Biochemist: An arginine on a helix of the target, quinol monooxygenase YgiN from Actinomycetes, meets every CDR of this nanobody.

The target is: MSVFVRARFEPLAGRRDDFVALARALTARAADEPGTLTYRWFGPDRGGYLVIEQYADSAAALAHNARCADLLAEVPRTATMVTAELYGPLGHDLLTWASAHPQVTTYPDLALVPSGSAAADPGPDDGAGQQ

The starting binder is: EVKLVESGGGLVQPGGSLRLSCAASGFTFSDYTMAWYRQTPGKQRDLVADIFRGGMAFYGDSVKGRFTISRDNTKNTVYLQMNSLKPEDTAVYYCTATYSDAYTYGEEEESWGQGTQVTVSS

The two are predicted to dock like this:
Amino acid sequence: MSVFVRARFEPLAGRRDDFVALARALTARAADEPGTLTYRWFGPDRGGYLVIEQYADSAAALAHNARCADLLAEVPRTATMVTAELYGPLGHDLLTWASAHPQVTTYPDLALVPSGSAAADPGPDDGAGQQ
Amino acid sequence: EVKLVESGGGLVQPGGSLRLSCAASGFTFSDYTMAWYRQTPGKQRDLVADIFRGGMAFYGDSVKGRFTISRDNTKNTVYLQMNSLKPEDTAVYYCTATYSDAYTYGEEEESWGQGTQVTVSS
Repeated sequence: MSVFVRARFEPLAGRRDDFVALARALTARAADEPGTLTYRWFGPDRGGYLVIEQYADSAAALAHNARCADLLAEVPRTATMVTAELYGPLGHDLLTWASAHPQVTTYPDLALVPSGSAAADPGPDDGAGQQ
Repeated sequence: EVKLVESGGGLVQPGGSLRLSCAASGFTFSDYTMAWYRQTPGKQRDLVADIFRGGMAFYGDSVKGRFTISRDNTKNTVYLQMNSLKPEDTAVYYCTATYSDAYTYGEEEESWGQGTQVTVSS
């Protein structure tokens, strides 16, 4: 089941164009990743940028991080991650990472199984993170 | 132990060129971001350029188009080619090496060289 990420970044002074170049490079990498279903940047808004990410599962999110490690390692030199929200069935490694970062919040799937009916598809729209 | 040794500084006339080198040892060079900073007396150190482990390079606004940062991972060396030098470029230039984890949002560790003086005099 999909894992979703919403994160806000604020570029460091003098590093805005550098951050945008890095975000563009990450987007290009994500386009070639079969387990990365959505990878989109939004902004600027009050100097900040938002990324919305969707992965097929927790393993796909980790594969993105491993494949893009050289780019992701440089993000802190260009921007501060102000907040991040991780949604869905996070694996052990993502949960461990999230617990180590105070700006990160996790949201597991809400179990919506009505009495006597088929399970609803909890897909990318569980009512979190889109507005 | 991380060691960074800058060289190539000196006195040059406006419009001239210099090439700075920074020899690195004591770490896996290819895993680090390398950068040049400069400092004039009484001011904070300013980022001149950095070059990421994957080769992406970025420059401060005052040096774009005039300076070029590069790295040679086989020689554990980072370079700063400085062209069209101006009196305002006079400073001590420092080489730095930084390691950041992809999961850490902030500087993990930063090592500094002792600096090399660049003087551009009219």

What surrounds that arginine?

Structural biologist: All structures and binding effects here are computed, not measured. With sequential numbering along each chain, rather than antibody numbering, it is target R77. It forms salt bridges with binder D50 and E110, hydrogen-bonds to T98 and rests against T33. Nearby, binder R53 pairs with target E74.

Biochemist: If the binder takes G to R at position 54 and A to L at position 102, does binding suffer?

Structural biologist: Yes, predicted binding suffers. Originally, G54 in CDR2 grazes target D70, and A102 in CDR3 sits against target L72. The mutant has no reliable pose, so contacts cannot explain the loss. The starting design remains the template, meaning the best so far.

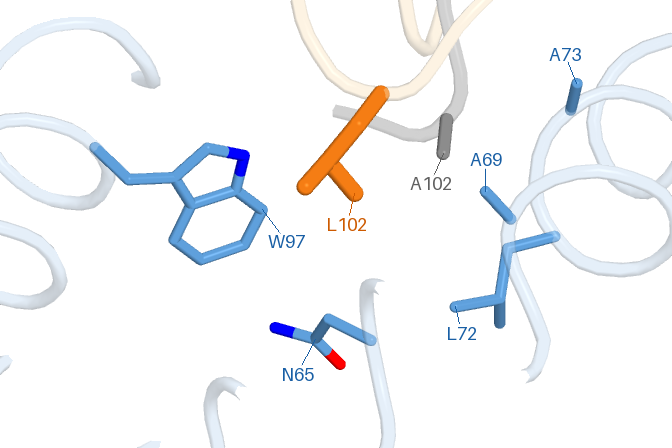
A to L at position 102, old side chain gray and new orange, with target N65, A69, L72, A73 and W97 in blue. In every panel, a dashed line is a polar contact in that particular model; the text counts only contacts that most of the models share.

Biochemist: Does T to H at position 33 weaken the interaction?

Structural biologist: Yes, it is predicted to, so the template stands. In CDR1, T33 hydrogen-bonds to target E74 and touches R77. No dependable complex emerges with histidine, whose ring may be too bulky here.

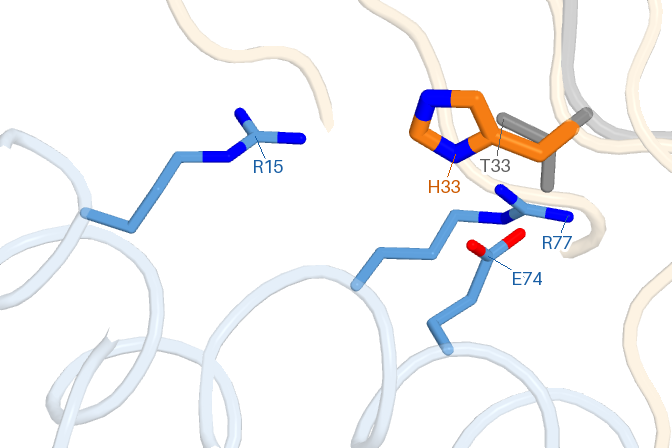
T to H at position 33, with target R15, E74 and R77.

Biochemist: Could E to I at position 107 cost the binder some grip?

Structural biologist: No, the modelled grip tightens greatly, and this mutant becomes the template. In CDR3, E107 has no lasting target contact, while isoleucine just brushes target P76 and R77. That hardly explains so large a gain, though shedding a charge may make this edge easier to bury.

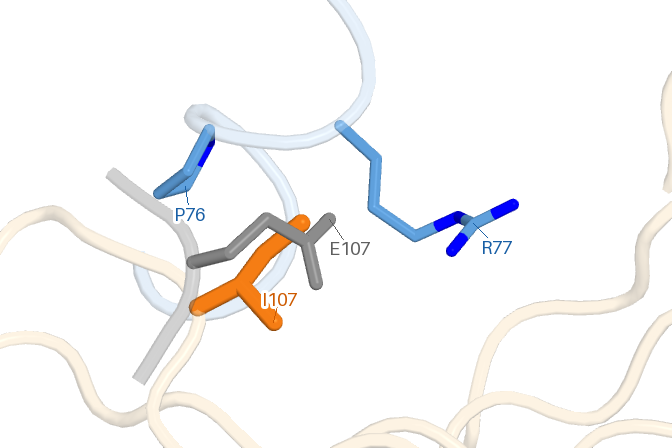
E to I at position 107, with target P76 and R77.

Biochemist: Do G to V at position 54 and G to L at position 106 improve complementarity?

Structural biologist: Yes, predicted binding improves, and both join the template. V54 nestles against target D70 and L71, whereas position 106 in CDR3 only skims target P76 before and after. Binder F52 and framework Y37 also gain contact with target R77. Valine plausibly fills space that glycine leaves empty, but neither substitution is tested alone.

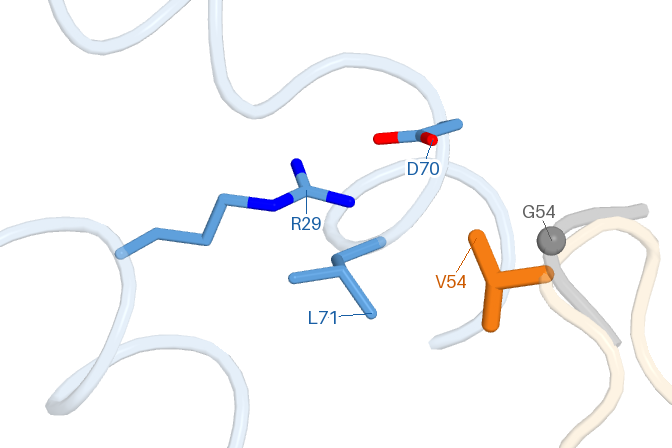
G to V at position 54, with target R29, D70 and L71.

Biochemist: With T to Y at position 98 and A to M at position 102, would binding suffer?

Structural biologist: Yes, severely in the prediction, so neither is kept. In CDR3, Y98 leans on target R77 without threonine's hydrogen bond, and binder Y37 loses its bond to R77 too. M102 touches target N65 and L72, where alanine fits against A69, L72 and A73. Either larger side chain may crowd the helix.

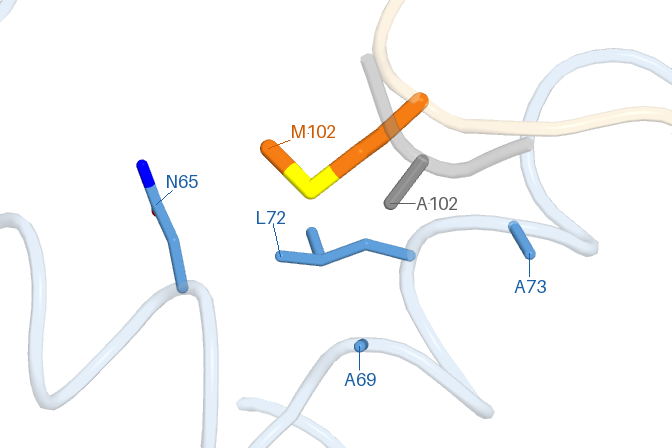
A to M at position 102, with target N65, A69, L72 and A73.

Biochemist: Do A to T at position 35 and L to H at position 106 weaken the interaction?

Structural biologist: Yes, the computed interaction is far weaker, and the template stays. In CDR1, T35 hydrogen-bonds to target R77, which alanine scarcely reaches, but R77 loses its bond to binder Y37 and its packing against D50. H106, like leucine, grazes target P76. The new bond may disturb a better arrangement, though histidine could also contribute.

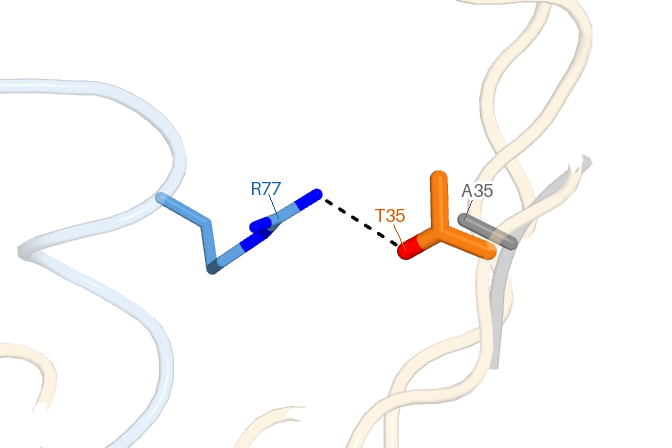
A to T at position 35, with target R77.

Biochemist: Could D to W at position 101 loosen the binder's grip?

Structural biologist: Yes, the predicted grip loosens, so D101 stays. This CDR3 aspartate lightly touches target A73. Tryptophan finds no steady partner, and binder S100 loses its hydrogen bond to the A73 backbone, suggesting that aspartate helps shape the loop.

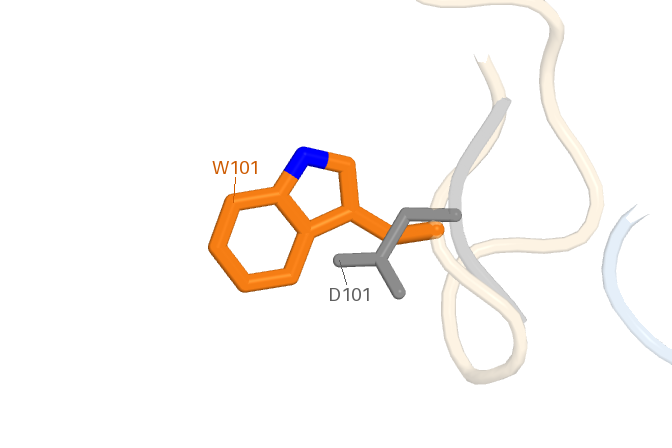
D to W at position 101, with no target residue close enough to draw.

Biochemist: Do R to A at position 53 and M to F at position 56 improve the fit?

Structural biologist: No, modelled binding worsens sharply, and both CDR2 substitutions are dropped. A53 keeps the backbone hydrogen bond to target E74 but loses arginine's salt bridge to it and its contact with D70. F56 still meets target L22 and A25, exchanging A21 for L71. The missing charge pair is a likely cause, although the effects are not separated.

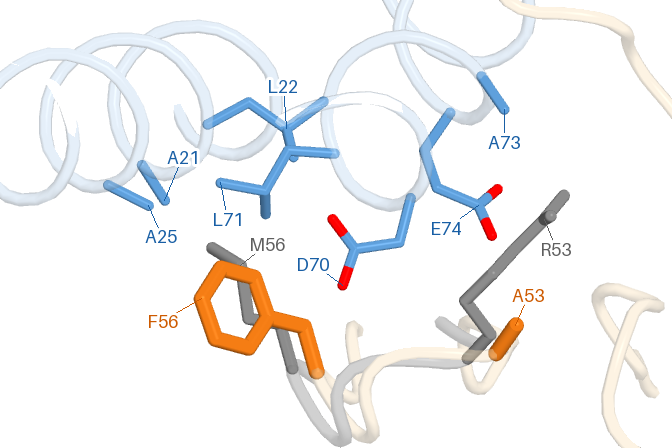
R to A at position 53 and M to F at position 56, with target A21, L22, A25, D70, L71 and E74.

Biochemist: Given T to A at position 98 and Y to T at position 105, would binding suffer?

Structural biologist: Yes, it is expected to suffer greatly, leaving the template unchanged. A98 cannot make threonine's hydrogen bond to target R77. In CDR3, Y105 lies against target F9, V75, M81 and W97; threonine retains only M81 and adds a hydrogen bond to target Q103. Shrinking both side chains probably leaves too little contact.

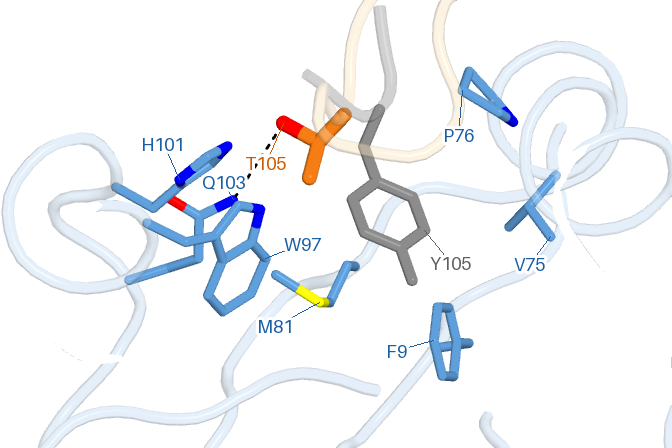
Y to T at position 105, with target F9, V75, M81, W97 and Q103.

Biochemist: Do T to I at position 98 and Y to L at position 105 weaken the interaction?

Structural biologist: No, the predicted interaction tightens, and both enter the template. I98 replaces the hydrogen bond to target R77 with packing, while L105 keeps only target M81 among tyrosine's partners. Binder D50 also loses packing against R77, so contacts alone do not explain the gain. Perhaps medium-sized aliphatic side chains suit methionine and arginine's hydrocarbon stem, but neither substitution can be credited individually.

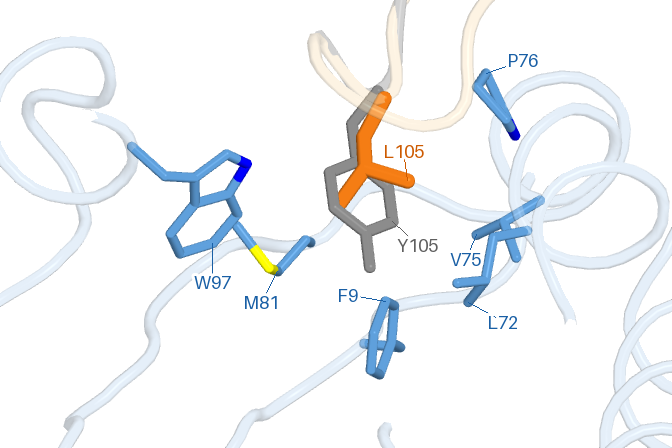
Y to L at position 105, with target F9, V75, M81 and W97.

Biochemist: Could A to Q at position 35 and Y to L at position 103 cost some grip?

Structural biologist: Yes, the computed grip loosens dramatically, so neither carries forward. Q35 gains a hydrogen bond to target R77, which loses its salt bridge with binder D50 and contact with F52. In CDR3, Y103 rests on target W97 and H101, with backbone hydrogen bonds to both; leucine keeps just the W97 bond and touches target N65. Again, a polar residue at 35 may compete for R77, though losing the ring could matter too.

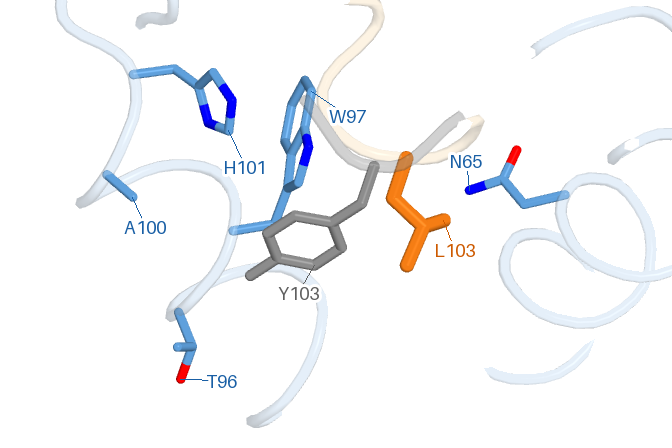
Y to L at position 103, with target N65, W97 and H101.

Biochemist: Do F to Y at position 58 and T to D at position 104 improve complementarity?

Structural biologist: No, predicted binding is much worse, and the template holds. The CDR2 ring at 58 shifts from target D18 and A21 to R15 and D18. In CDR3, D104 turns a glancing contact with target H101 into a backbone hydrogen bond. Meanwhile, binder F52 and I107 lose their packing against target R77 and P76, respectively. The added hydroxyl or charge may unsettle the interface.

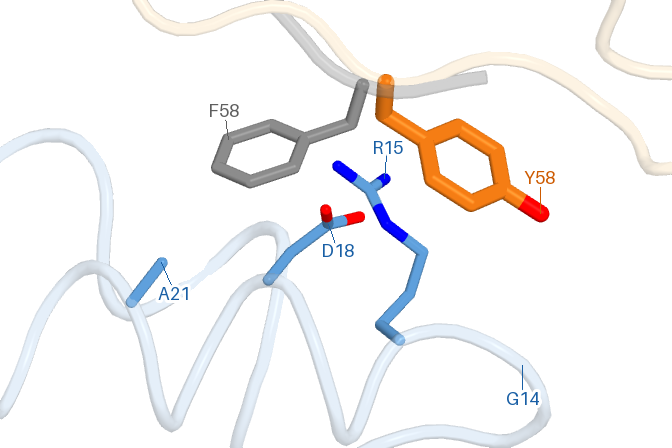
F to Y at position 58, with target G14, R15, D18 and A21.

Biochemist: If the mutant carries T to R at position 33 and M to F at position 56, does binding suffer?

Structural biologist: Yes, the predicted loss is large, and neither is retained. In the template, T33 meets target E74 and R77, and M56 covers target A21, L22 and A25. The mutant cannot be placed reliably, so crowding or repulsion beside R77 is only conjecture.

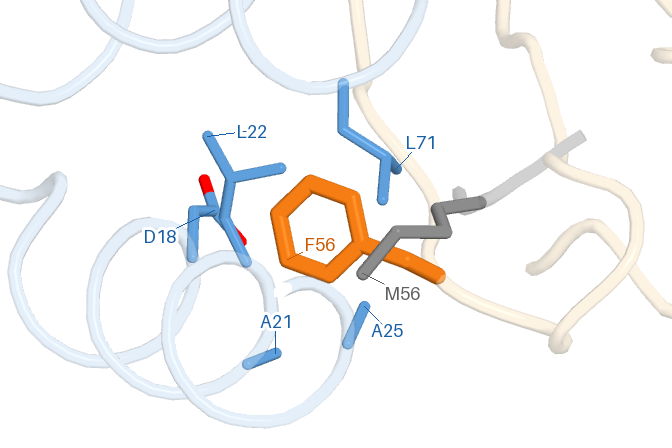
M to F at position 56, with target D18, A21, L22, A25 and L71.

Biochemist: Do A to L at position 102 and Y to L at position 103 weaken the interaction?

Structural biologist: Yes, the modelled interaction weakens, so the template stays. L102 keeps target L72 but loses A69 and A73. L103 preserves the backbone bonds to target W97 and H101, yet no longer packs against H101. Alanine may sit closer to the helix and tyrosine cover more surface, though their shares are unresolved.

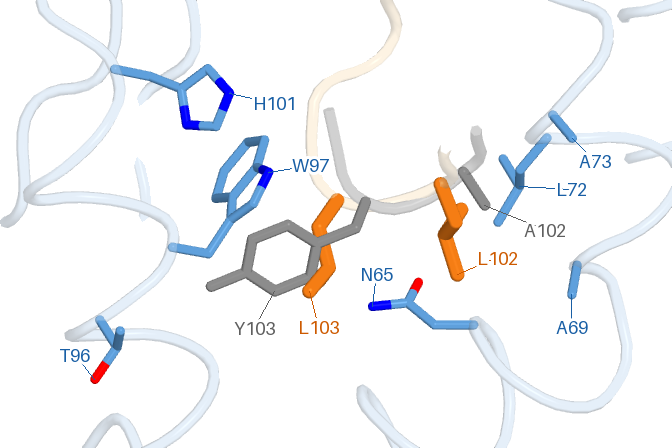
A to L at position 102 and Y to L at position 103, with target A69, L72, A73, W97 and H101.

Biochemist: Could F to Y at position 52 and D to M at position 101 cost the binder grip?

Structural biologist: Yes, the expected grip is far looser, and both are discarded. In CDR2, F52 nestles against target E74, R77 and T78, while binder D101 skims target A73. Without a trustworthy mutant pose, contacts cannot say whether the extra hydroxyl or the lost aspartate is responsible.

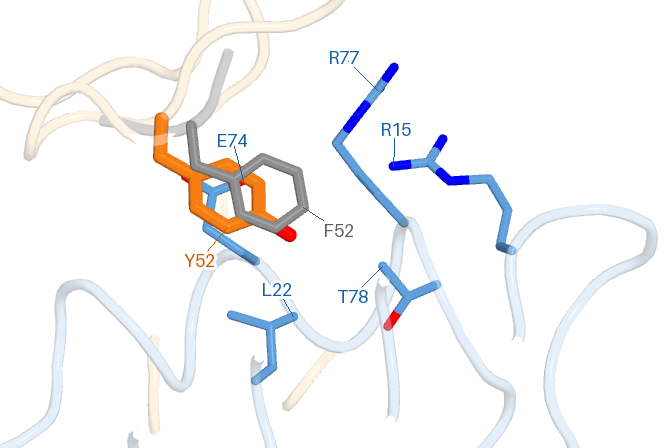
F to Y at position 52, with target R15, L22, E74, R77 and T78.

Biochemist: Which design ranks highest overall?

Structural biologist: The one combining G to V at position 54, T to I at position 98, Y to L at position 105, G to L at position 106 and E to I at position 107. It is predicted to bind far better than the start, with a confidently modelled interface.

Its sequence is: EVKLVESGGGLVQPGGSLRLSCAASGFTFSDYTMAWYRQTPGKQRDLVADIFRVGMAFYGDSVKGRFTISRDNTKNTVYLQMNSLKPEDTAVYYCTAIYSDAYTLLIEEESWGQGTQVTVSS

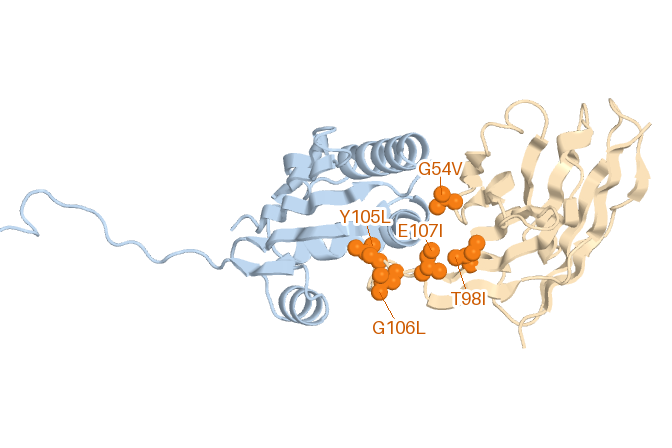
The final complex, target pale blue and binder pale orange, with side chains that differ from the start as orange spheres.

Biochemist: So what does this target want from a binder?

Structural biologist: The predictions favor charge pairs surrounded by close packing. Acidic binder D50 pairs with target R15 and R77, and basic R53 with target E74. Binder T33 and Y37 supply hydrogen bonds to E74 and R77, respectively. Around these, the favored binder has aromatics at 52, 58 and 103, methionine at 56, a small alanine at 102 and aliphatic residues at 54, 98, 105, 106 and 107, although only the benefit of I107 is isolated.

They disfavor bulk at binder positions 33 and 102, polar residues at 35, large hydrophobics replacing D101, phenylalanine at 56 and loss of the R53 charge, mostly on the evidence of paired substitutions. An extra hydrogen bond to target R77 appears to be a poor trade when that arginine loses its existing partners.